User: The target is a DUF2726 domain-containing protein from Paenibacillus.

Target sequence: MWTLLSELLNQDDKYNNLIFTTQVYLKNLLNNTAKLNDEELSYVKHNSSVDFVIYYKLNKQPLLVIEVDGFSYHENNVQQSRRDVLKNGILKKYDLPLLRLATTGSNEEEKIKNELDKVLMGG

Starting binder: NIRRISRRIRRLTRILQILRIRAHELMLAGMRAADYYEARGLFDSEEGDRELDRLANEEFDVAVIYHDNFRERRRLRRRRAALQ

The predicted pose of the binder on its target:
């Protein structure tokens, strides 16, 4: 994924002002906690992160969150599903677009480009 | 000329390899620091925030440098192809 994102952001001039980082703490994507309920607040106060964030380079504005549904330490548990629901809800409350990719999925590059272009067009 | 462009491309390739390793090291250092503070109840502390922010900002800076060098190398590759 790291190599794919790196090449994708550098293959087209429309992405020239974009960069990405990895393992971004969810609390660092929120400008405040005012929209969070108690469960969500507890979730962000602990070590919770997202896999990738694409930013505008100059102002560090997050544009797109990418989560790769992949290998977990204990695969296929209910707690993973609940954490995904909390994370999705928090990102939605703060208007942070989320693209979730499956490790067994295909067309990751096309899916990323389509979502990124949608975000850039909508401002 | 093509030889000069090729030397610059090779230099940028070495720089990009170093930056990729550095970015990975910063990511791992961040994960280790986060685990350290979480285990001690300090993840949401001033000390924890300061150190985690320091590592995250350093990773961001490396990402910017990587991006700029990657685009320069791609530009040179296009220029070399046009001369061939």
């Amino acid at each position: 994924m790291w190599t794919l994102l790196s090449e994708l952001l550098n293959q087209d001039d429309k992405y020239n002002n974009l960069i990405f980082t990895t393992q971004v703490y969810l609390k660092n994507l929120l400008n405040n906690t005012a929209k969070l309920n108690d469960e969500e607040l507890s979730y962000v106060k602990h070590n919770s992160s997202v896999d990738f964030v694409i930013y505008y380079k100059l102002n560090k504005q997050p544009l797109l969150v990418i989560e790769v549904d992949g290998f977990s330490y204990h695969e296929n548990n209910v707690q993973q599903s609940r954490r995904d629901v909390l994370k999705n809800g928090i990102l939605k409350k703060y208007d942070l677009p989320l693209l979730r990719l499956a490790t067994t999925g295909s067309n990751e590059e096309e899916k990323i480009k389509n979502e990124l272009d949608k975000v850039l067009m909508g401002g | 000329n093509i030889r000069r462009i090729s030397r610059r491309i090779r230099r940028l390739t070495r720089i990009l390899q170093i930056l990729r390793i550095r970015a990975h090291e910063l990511m791992l250092a961040g994960m280790r620091a986060a685990d350290y503070y979480e285990a001690r109840g300090l993840f949401d502390s001033e000390e924890g925030d300061r150190e985690l922010d320091r590592l995250a900002n350093e990773e961001f800076d490396v990402a910017v440098i990587y991006h700029d060098n990657f685009r320069e190398r791609r530009r040179l590759r296009r220029r070399r192809a046009a001369l061939q």

Every structure and outcome here is a computed prediction, not a laboratory measurement.

What happens to binding when the binder carries F70L?

Model: Predicted binding improves, and this becomes the current lead. On the binder's second helix, F70 rests against target N10, while leucine reaches both N10 and S6. The smaller side chain may fit this target helix better. Binder R78 also gains a salt bridge to target D13, though binder H67 loses its hydrogen bond to target N10.

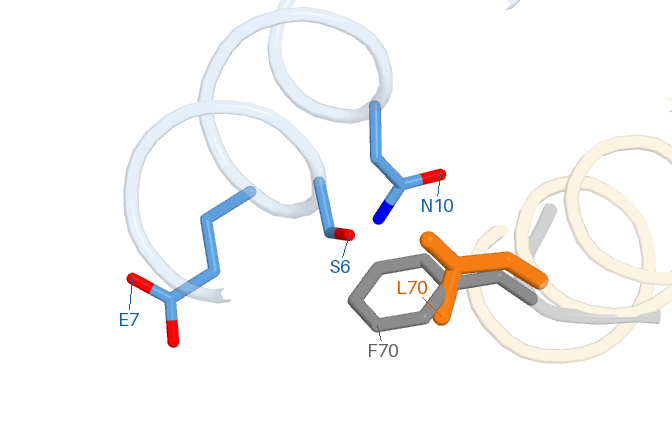
F70L beside target S6, E7 and N10, with the old side chain gray, the new one orange and target residues blue. Dashes in these pictures mark polar contacts in a single prediction; the text counts only contacts that most of the models share.

User: How does R74T alter the interaction?

Model: The modelled interaction is about as strong, so the current lead stays. Binder R74 hydrogen-bonds to the backbone of target N10 and Q11 and pairs with D13. Threonine makes only a hydrogen bond to N10, so the longer reach seems dispensable.

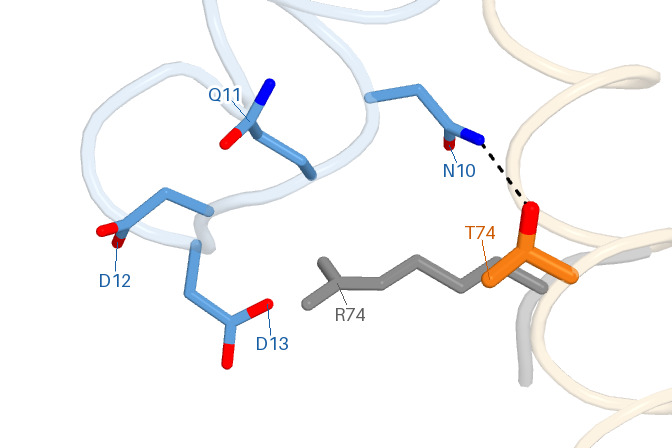
R74T with target N10, Q11 and D13.

User: Would the binder bind better or worse after M27R and V64I?

Model: Worse, by prediction. M27, on the binder's first helix, lies against target Q23, whereas arginine only grazes T22 and Q23. Binder I64 keeps valine's contacts with target I19 and K57. Lost methionine packing is a plausible cause, but the edits are not separated.

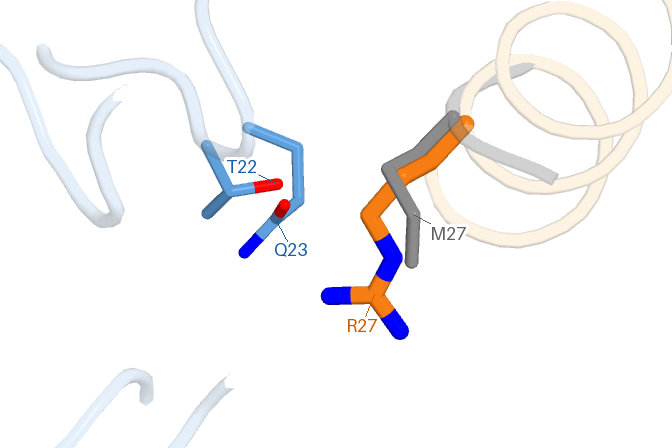
M27R with target T22 and Q23.

User: Does the binder bind better with M31T and R74P?

Model: No, it is predicted to bind worse. Binder T31 loses methionine's contact with target Q23, and P74 gives up arginine's bonds to target N10, Q11 and D13. Proline may also distort the helix, though either edit could be responsible.

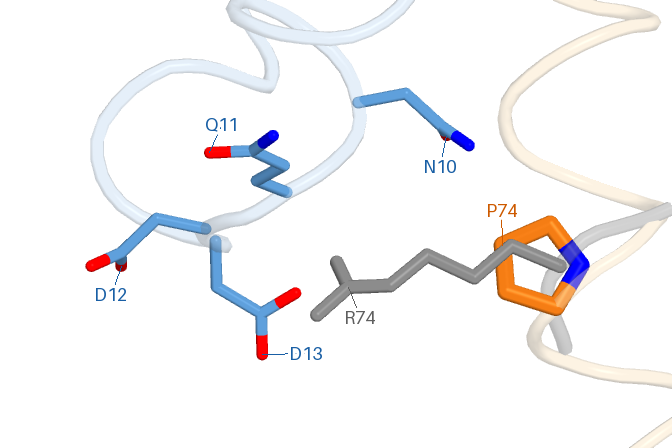
R74P with target N10, Q11 and D13.

User: True or false: D53N with E59N makes a weaker binder.

Model: False, it is predicted to be stronger and becomes the current lead. On the second helix, binder N53 hydrogen-bonds to target N28, which aspartate hardly reached. Binder N59 loses glutamate's contact with target T21 and hydrogen bond to T22. The new bond or the reduced negative charge may help, but neither edit can be credited alone.

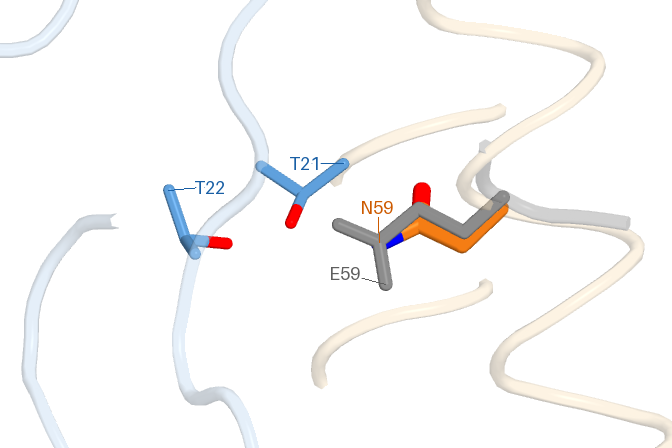
E59N with target T21 and T22.

User: What happens to binding with A34K and Y66F?

Model: Predicted binding deteriorates. Binder A34 sits against target Y25, while lysine turns to the backbone of N47. Nearby, binder D35 and E38 lose hydrogen bonds to target N47 and H46. Either ring at binder position 66 meets target W2, so crowding by lysine seems the likelier cause.

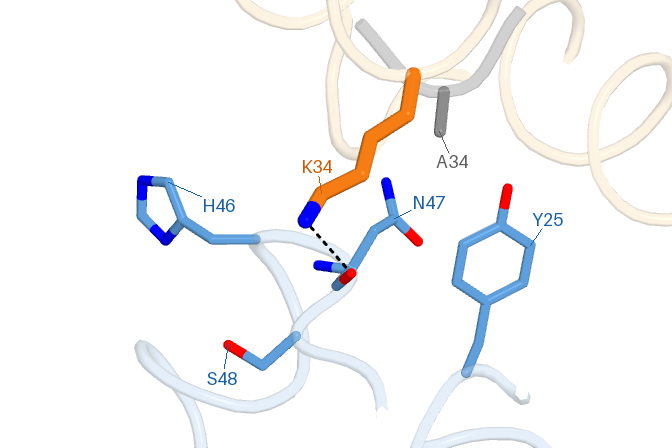
A34K with target Y25, H46 and N47.

User: State how M27L with F60Y alters the interaction.

Model: The modelled interaction is diminished. Binder L27 still meets target Q23. Binder Y60 keeps phenylalanine's contacts with target I19, Y55 and K60 and adds a hydrogen bond to the K57 backbone. However, binder M31, A34 and D35 lose contacts, which suggests a less favorable seating of the first helix.

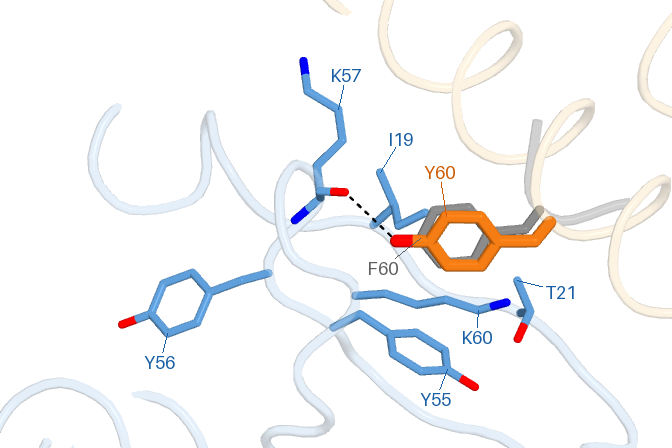
F60Y with target I19, Y55, K57 and K60.

User: Would binding be better or worse after A63N?

Model: Neither, it is expected to be similar. Binder A63 only skims the target strand from I19 to T21, and asparagine settles against T21. Binder H67 gains packing but loses its hydrogen bond to the target L18 backbone, so the changes may cancel.

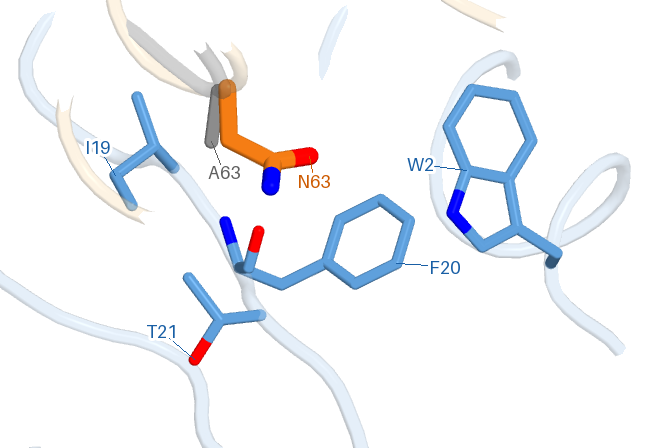
A63N with target I19, F20 and T21.

User: Does the binder bind better with R20E and F60Y?

Model: No, predicted binding is about the same. Binder E20 stays against target W2 but loses arginine's hydrogen bond to T3. Binder Y60 keeps the ring contacts and bonds to the backbone of target Y56 and K57. The edits may offset each other, or both may matter little.

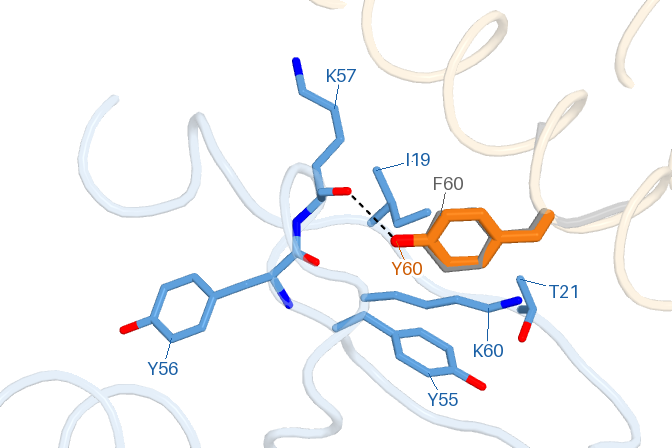
F60Y with target Y55, Y56 and K57.

User: True or false: D44T with N53H weakens binding.

Model: True, the prediction is weaker binding. In the binder's loop, T44 still meets target K45 but cannot keep aspartate's salt bridge to K27. Binder H53 retains the hydrogen bond to target N28, while binder E38 loses one to target H46. The lost polar contacts may contribute, though this step isolates neither edit.

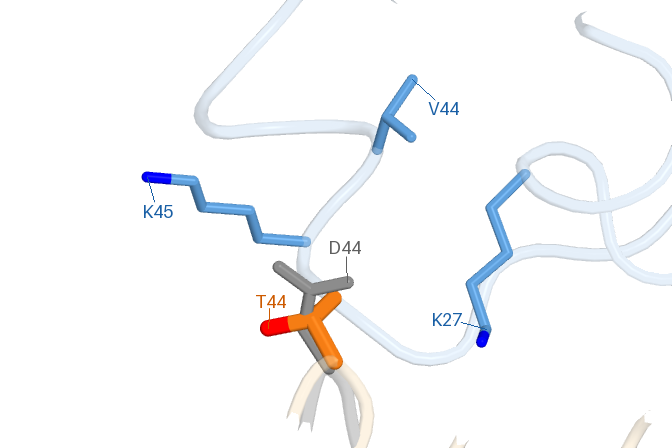
D44T with target K27, V44 and K45.

User: What happens when the binder carries M31P and L70F?

Model: Predicted binding deteriorates sharply. Binder P31 still touches target Q23, but proline lacks the backbone hydrogen-bond donor that a helix needs and may bend it. L70F undoes the earlier favorable edit and loses contact with target S6. Both could contribute.

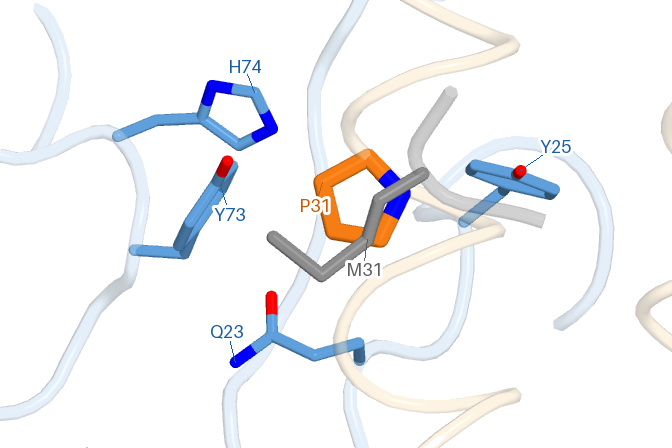
M31P with target Q23 and Y25.

User: How do A63P and D68S alter the interaction?

Model: The computed interaction is diminished. Binder S68 loses aspartate's salt bridge to target K57. Binder P63, like alanine, only brushes target I19, F20 and T21, but it places a proline inside the second helix. Either the lost charge pair or helix strain could explain the result.

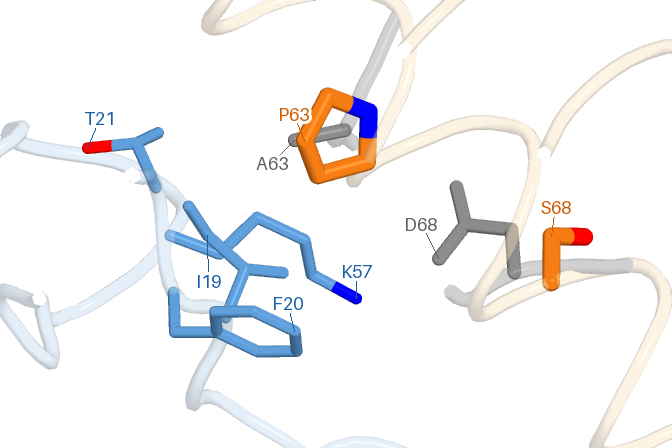
A63P and D68S with target I19, F20, T21 and K57.

User: Would binding be better or worse after L52A?

Model: Neither, the prediction is similar. Like leucine, binder A52 touches target Y25, so bulk seems unnecessary there. Binder D35, D44 and N53 lose polar contacts while packing grows elsewhere, suggesting that those bonds are not indispensable.

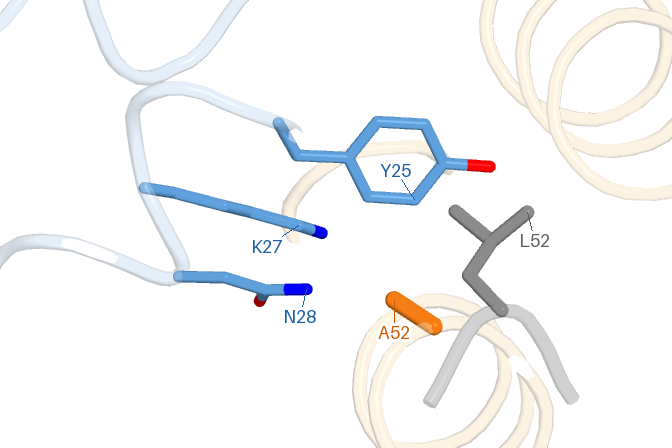
L52A with target Y25, K27 and N28.

User: Does the binder bind better with R71E?

Model: No, it is expected to bind about equally. Binder E71 loses arginine's hydrogen bonds to target N16 but still leans against it. This position appears to tolerate a charge reversal.

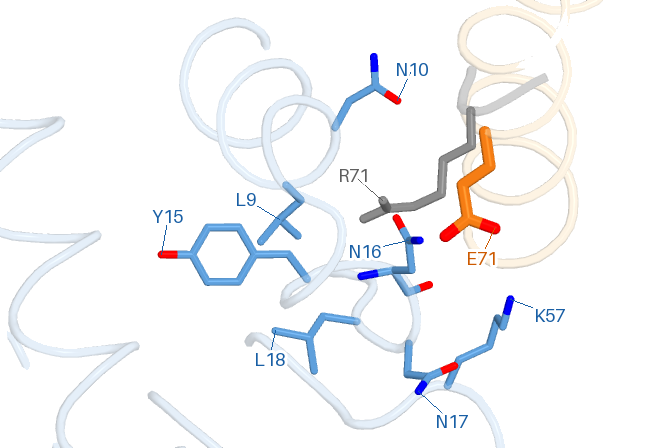
R71E with target Y15, N16 and L18.

User: True or false: F60N makes a weaker binder.

Model: True, it is predicted to be far weaker. Binder F60 nestles among target I19, Y55 and K60, whereas asparagine offers only a hydrogen bond to Y55. A small polar group probably cannot replace the ring's cover of this largely nonpolar strand surface.

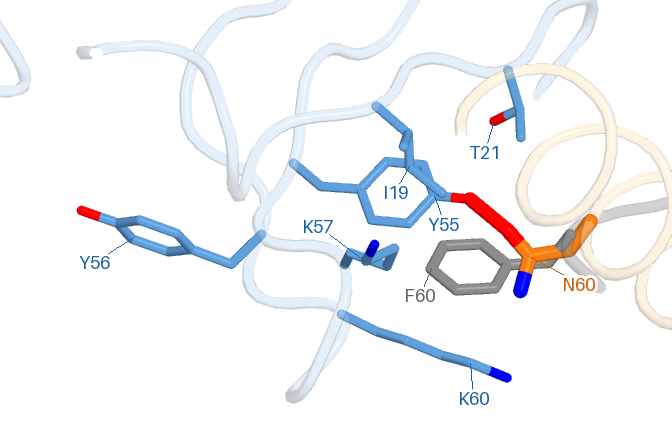
F60N with target I19, Y55 and K60.

User: What happens to binding with F43Y and H67F?

Model: Predicted binding improves, and both edits join the current lead. In the binder's loop, Y43 keeps contacts with target K27, K45, H46 and N47 but leaves Y25. Binder F67 gives up histidine's hydrogen bond to the target L18 backbone, keeps I19 and adds S6, L9 and F20. Broader nonpolar contact may help, but neither edit is tested alone.

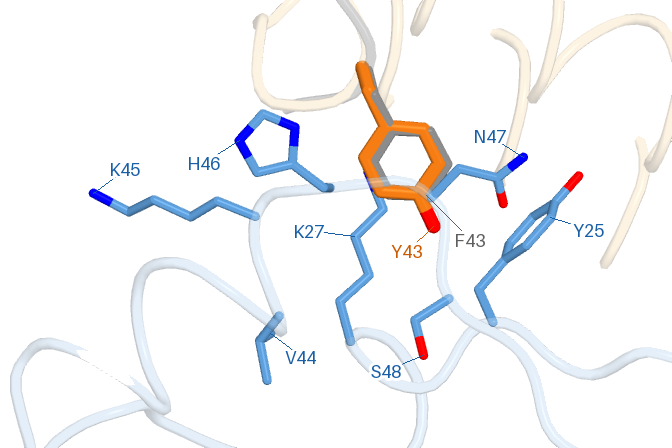
F43Y with target Y25, K27, K45, H46 and N47.

User: State how D35M alters the interaction.

Model: Its predicted strength is essentially unaltered. Binder D35 hydrogen-bonds to target N47, which methionine scarcely reaches. That bond appears to contribute little.

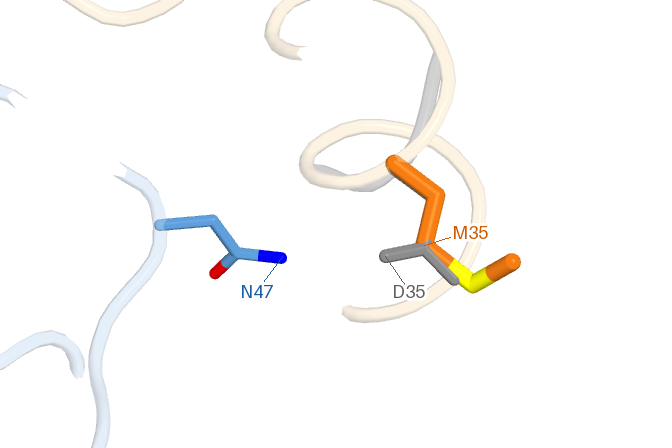
D35M with target N47.

User: Would binding be better or worse after R71L?

Model: Neither, modelled binding is similar. Binder L71 stays against target N16 but drops arginine's hydrogen bonds to the backbone of L9, Y15, N16 and L18. Removing a positive charge near target K57 may compensate, although the similar result with glutamate suggests a tolerant position.

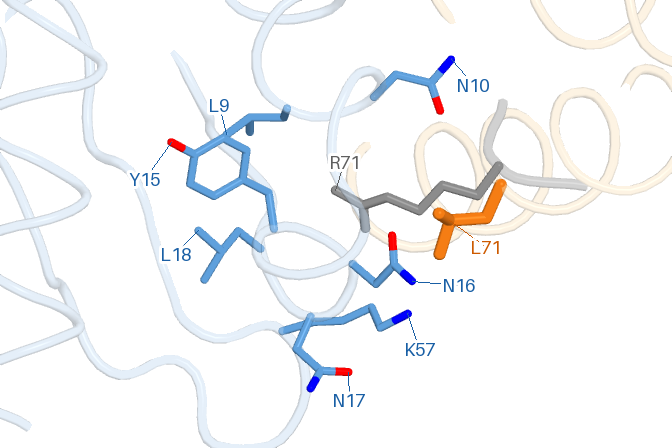
R71L with target L9, Y15, N16, L18 and K57.

User: Does the binder bind better with F67L?

Model: No, predicted binding is about the same, so the current lead stays. Binder L67 keeps target I19 but loses S6, L9 and F20, while binder V64 and L70 pick up target I19 and S6, respectively. An aromatic ring seems unnecessary here.

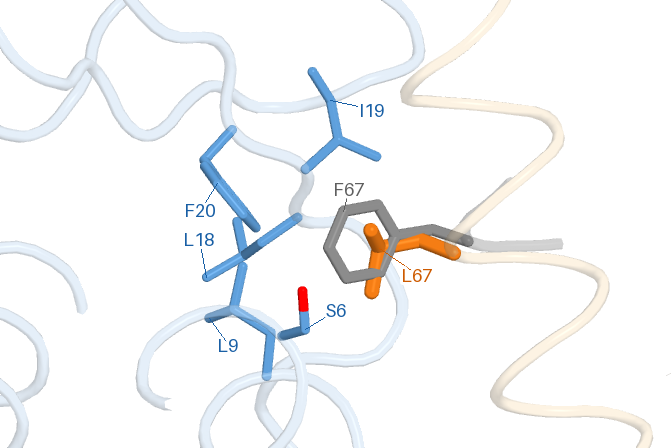
F67L with target S6, L9, I19 and F20.

User: Which design comes out best overall?

Model: The one carrying F43Y, D53N, E59N, H67F and F70L. It is predicted to bind far better than the start, and its interface is modelled with confidence.

Final binder: NIRRISRRIRRLTRILQILRIRAHELMLAGMRAADYYEARGLYDSEEGDRELNRLANENFDVAVIYFDNLRERRRLRRRRAALQ

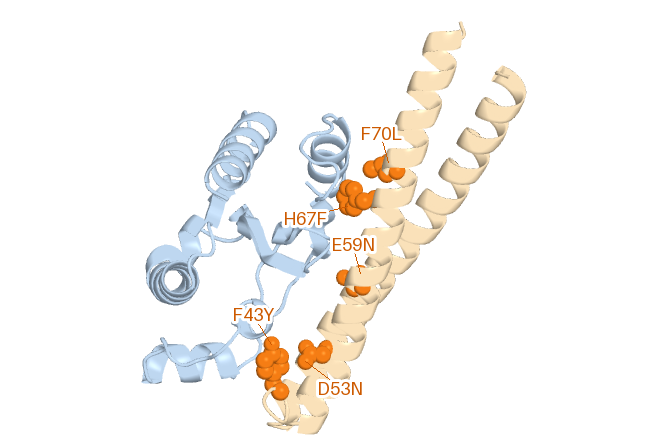
The whole final complex, with the target pale blue, the binder pale orange and side chains that differ from the start as orange spheres.

User: What does this target want from a binder?

Model: The predictions most clearly favor an aromatic ring at binder position 60, against target I19, Y55 and K60. They also prefer leucine to phenylalanine at binder position 70, beside target N10, and accept either at binder position 67, over target I19.

The favored design sets binder M27 and M31 against target Q23, a small A34 against target Y25, and the aromatic Y43 against target K27 and K45 through N47. It has neutral asparagines at binder positions 53 and 59, and binder D49 and D68 pair with target K27 and K57. These preferences are less certain because they rest on paired edits or contacts alone.

Binder positions 35, 52 and 71 tolerate the replacements tried, and 63 and 74 accept asparagine and threonine, respectively. The predictions argue against a small polar residue at binder position 60 and, more tentatively, against long positive side chains at 27 or 34 and proline within either helix.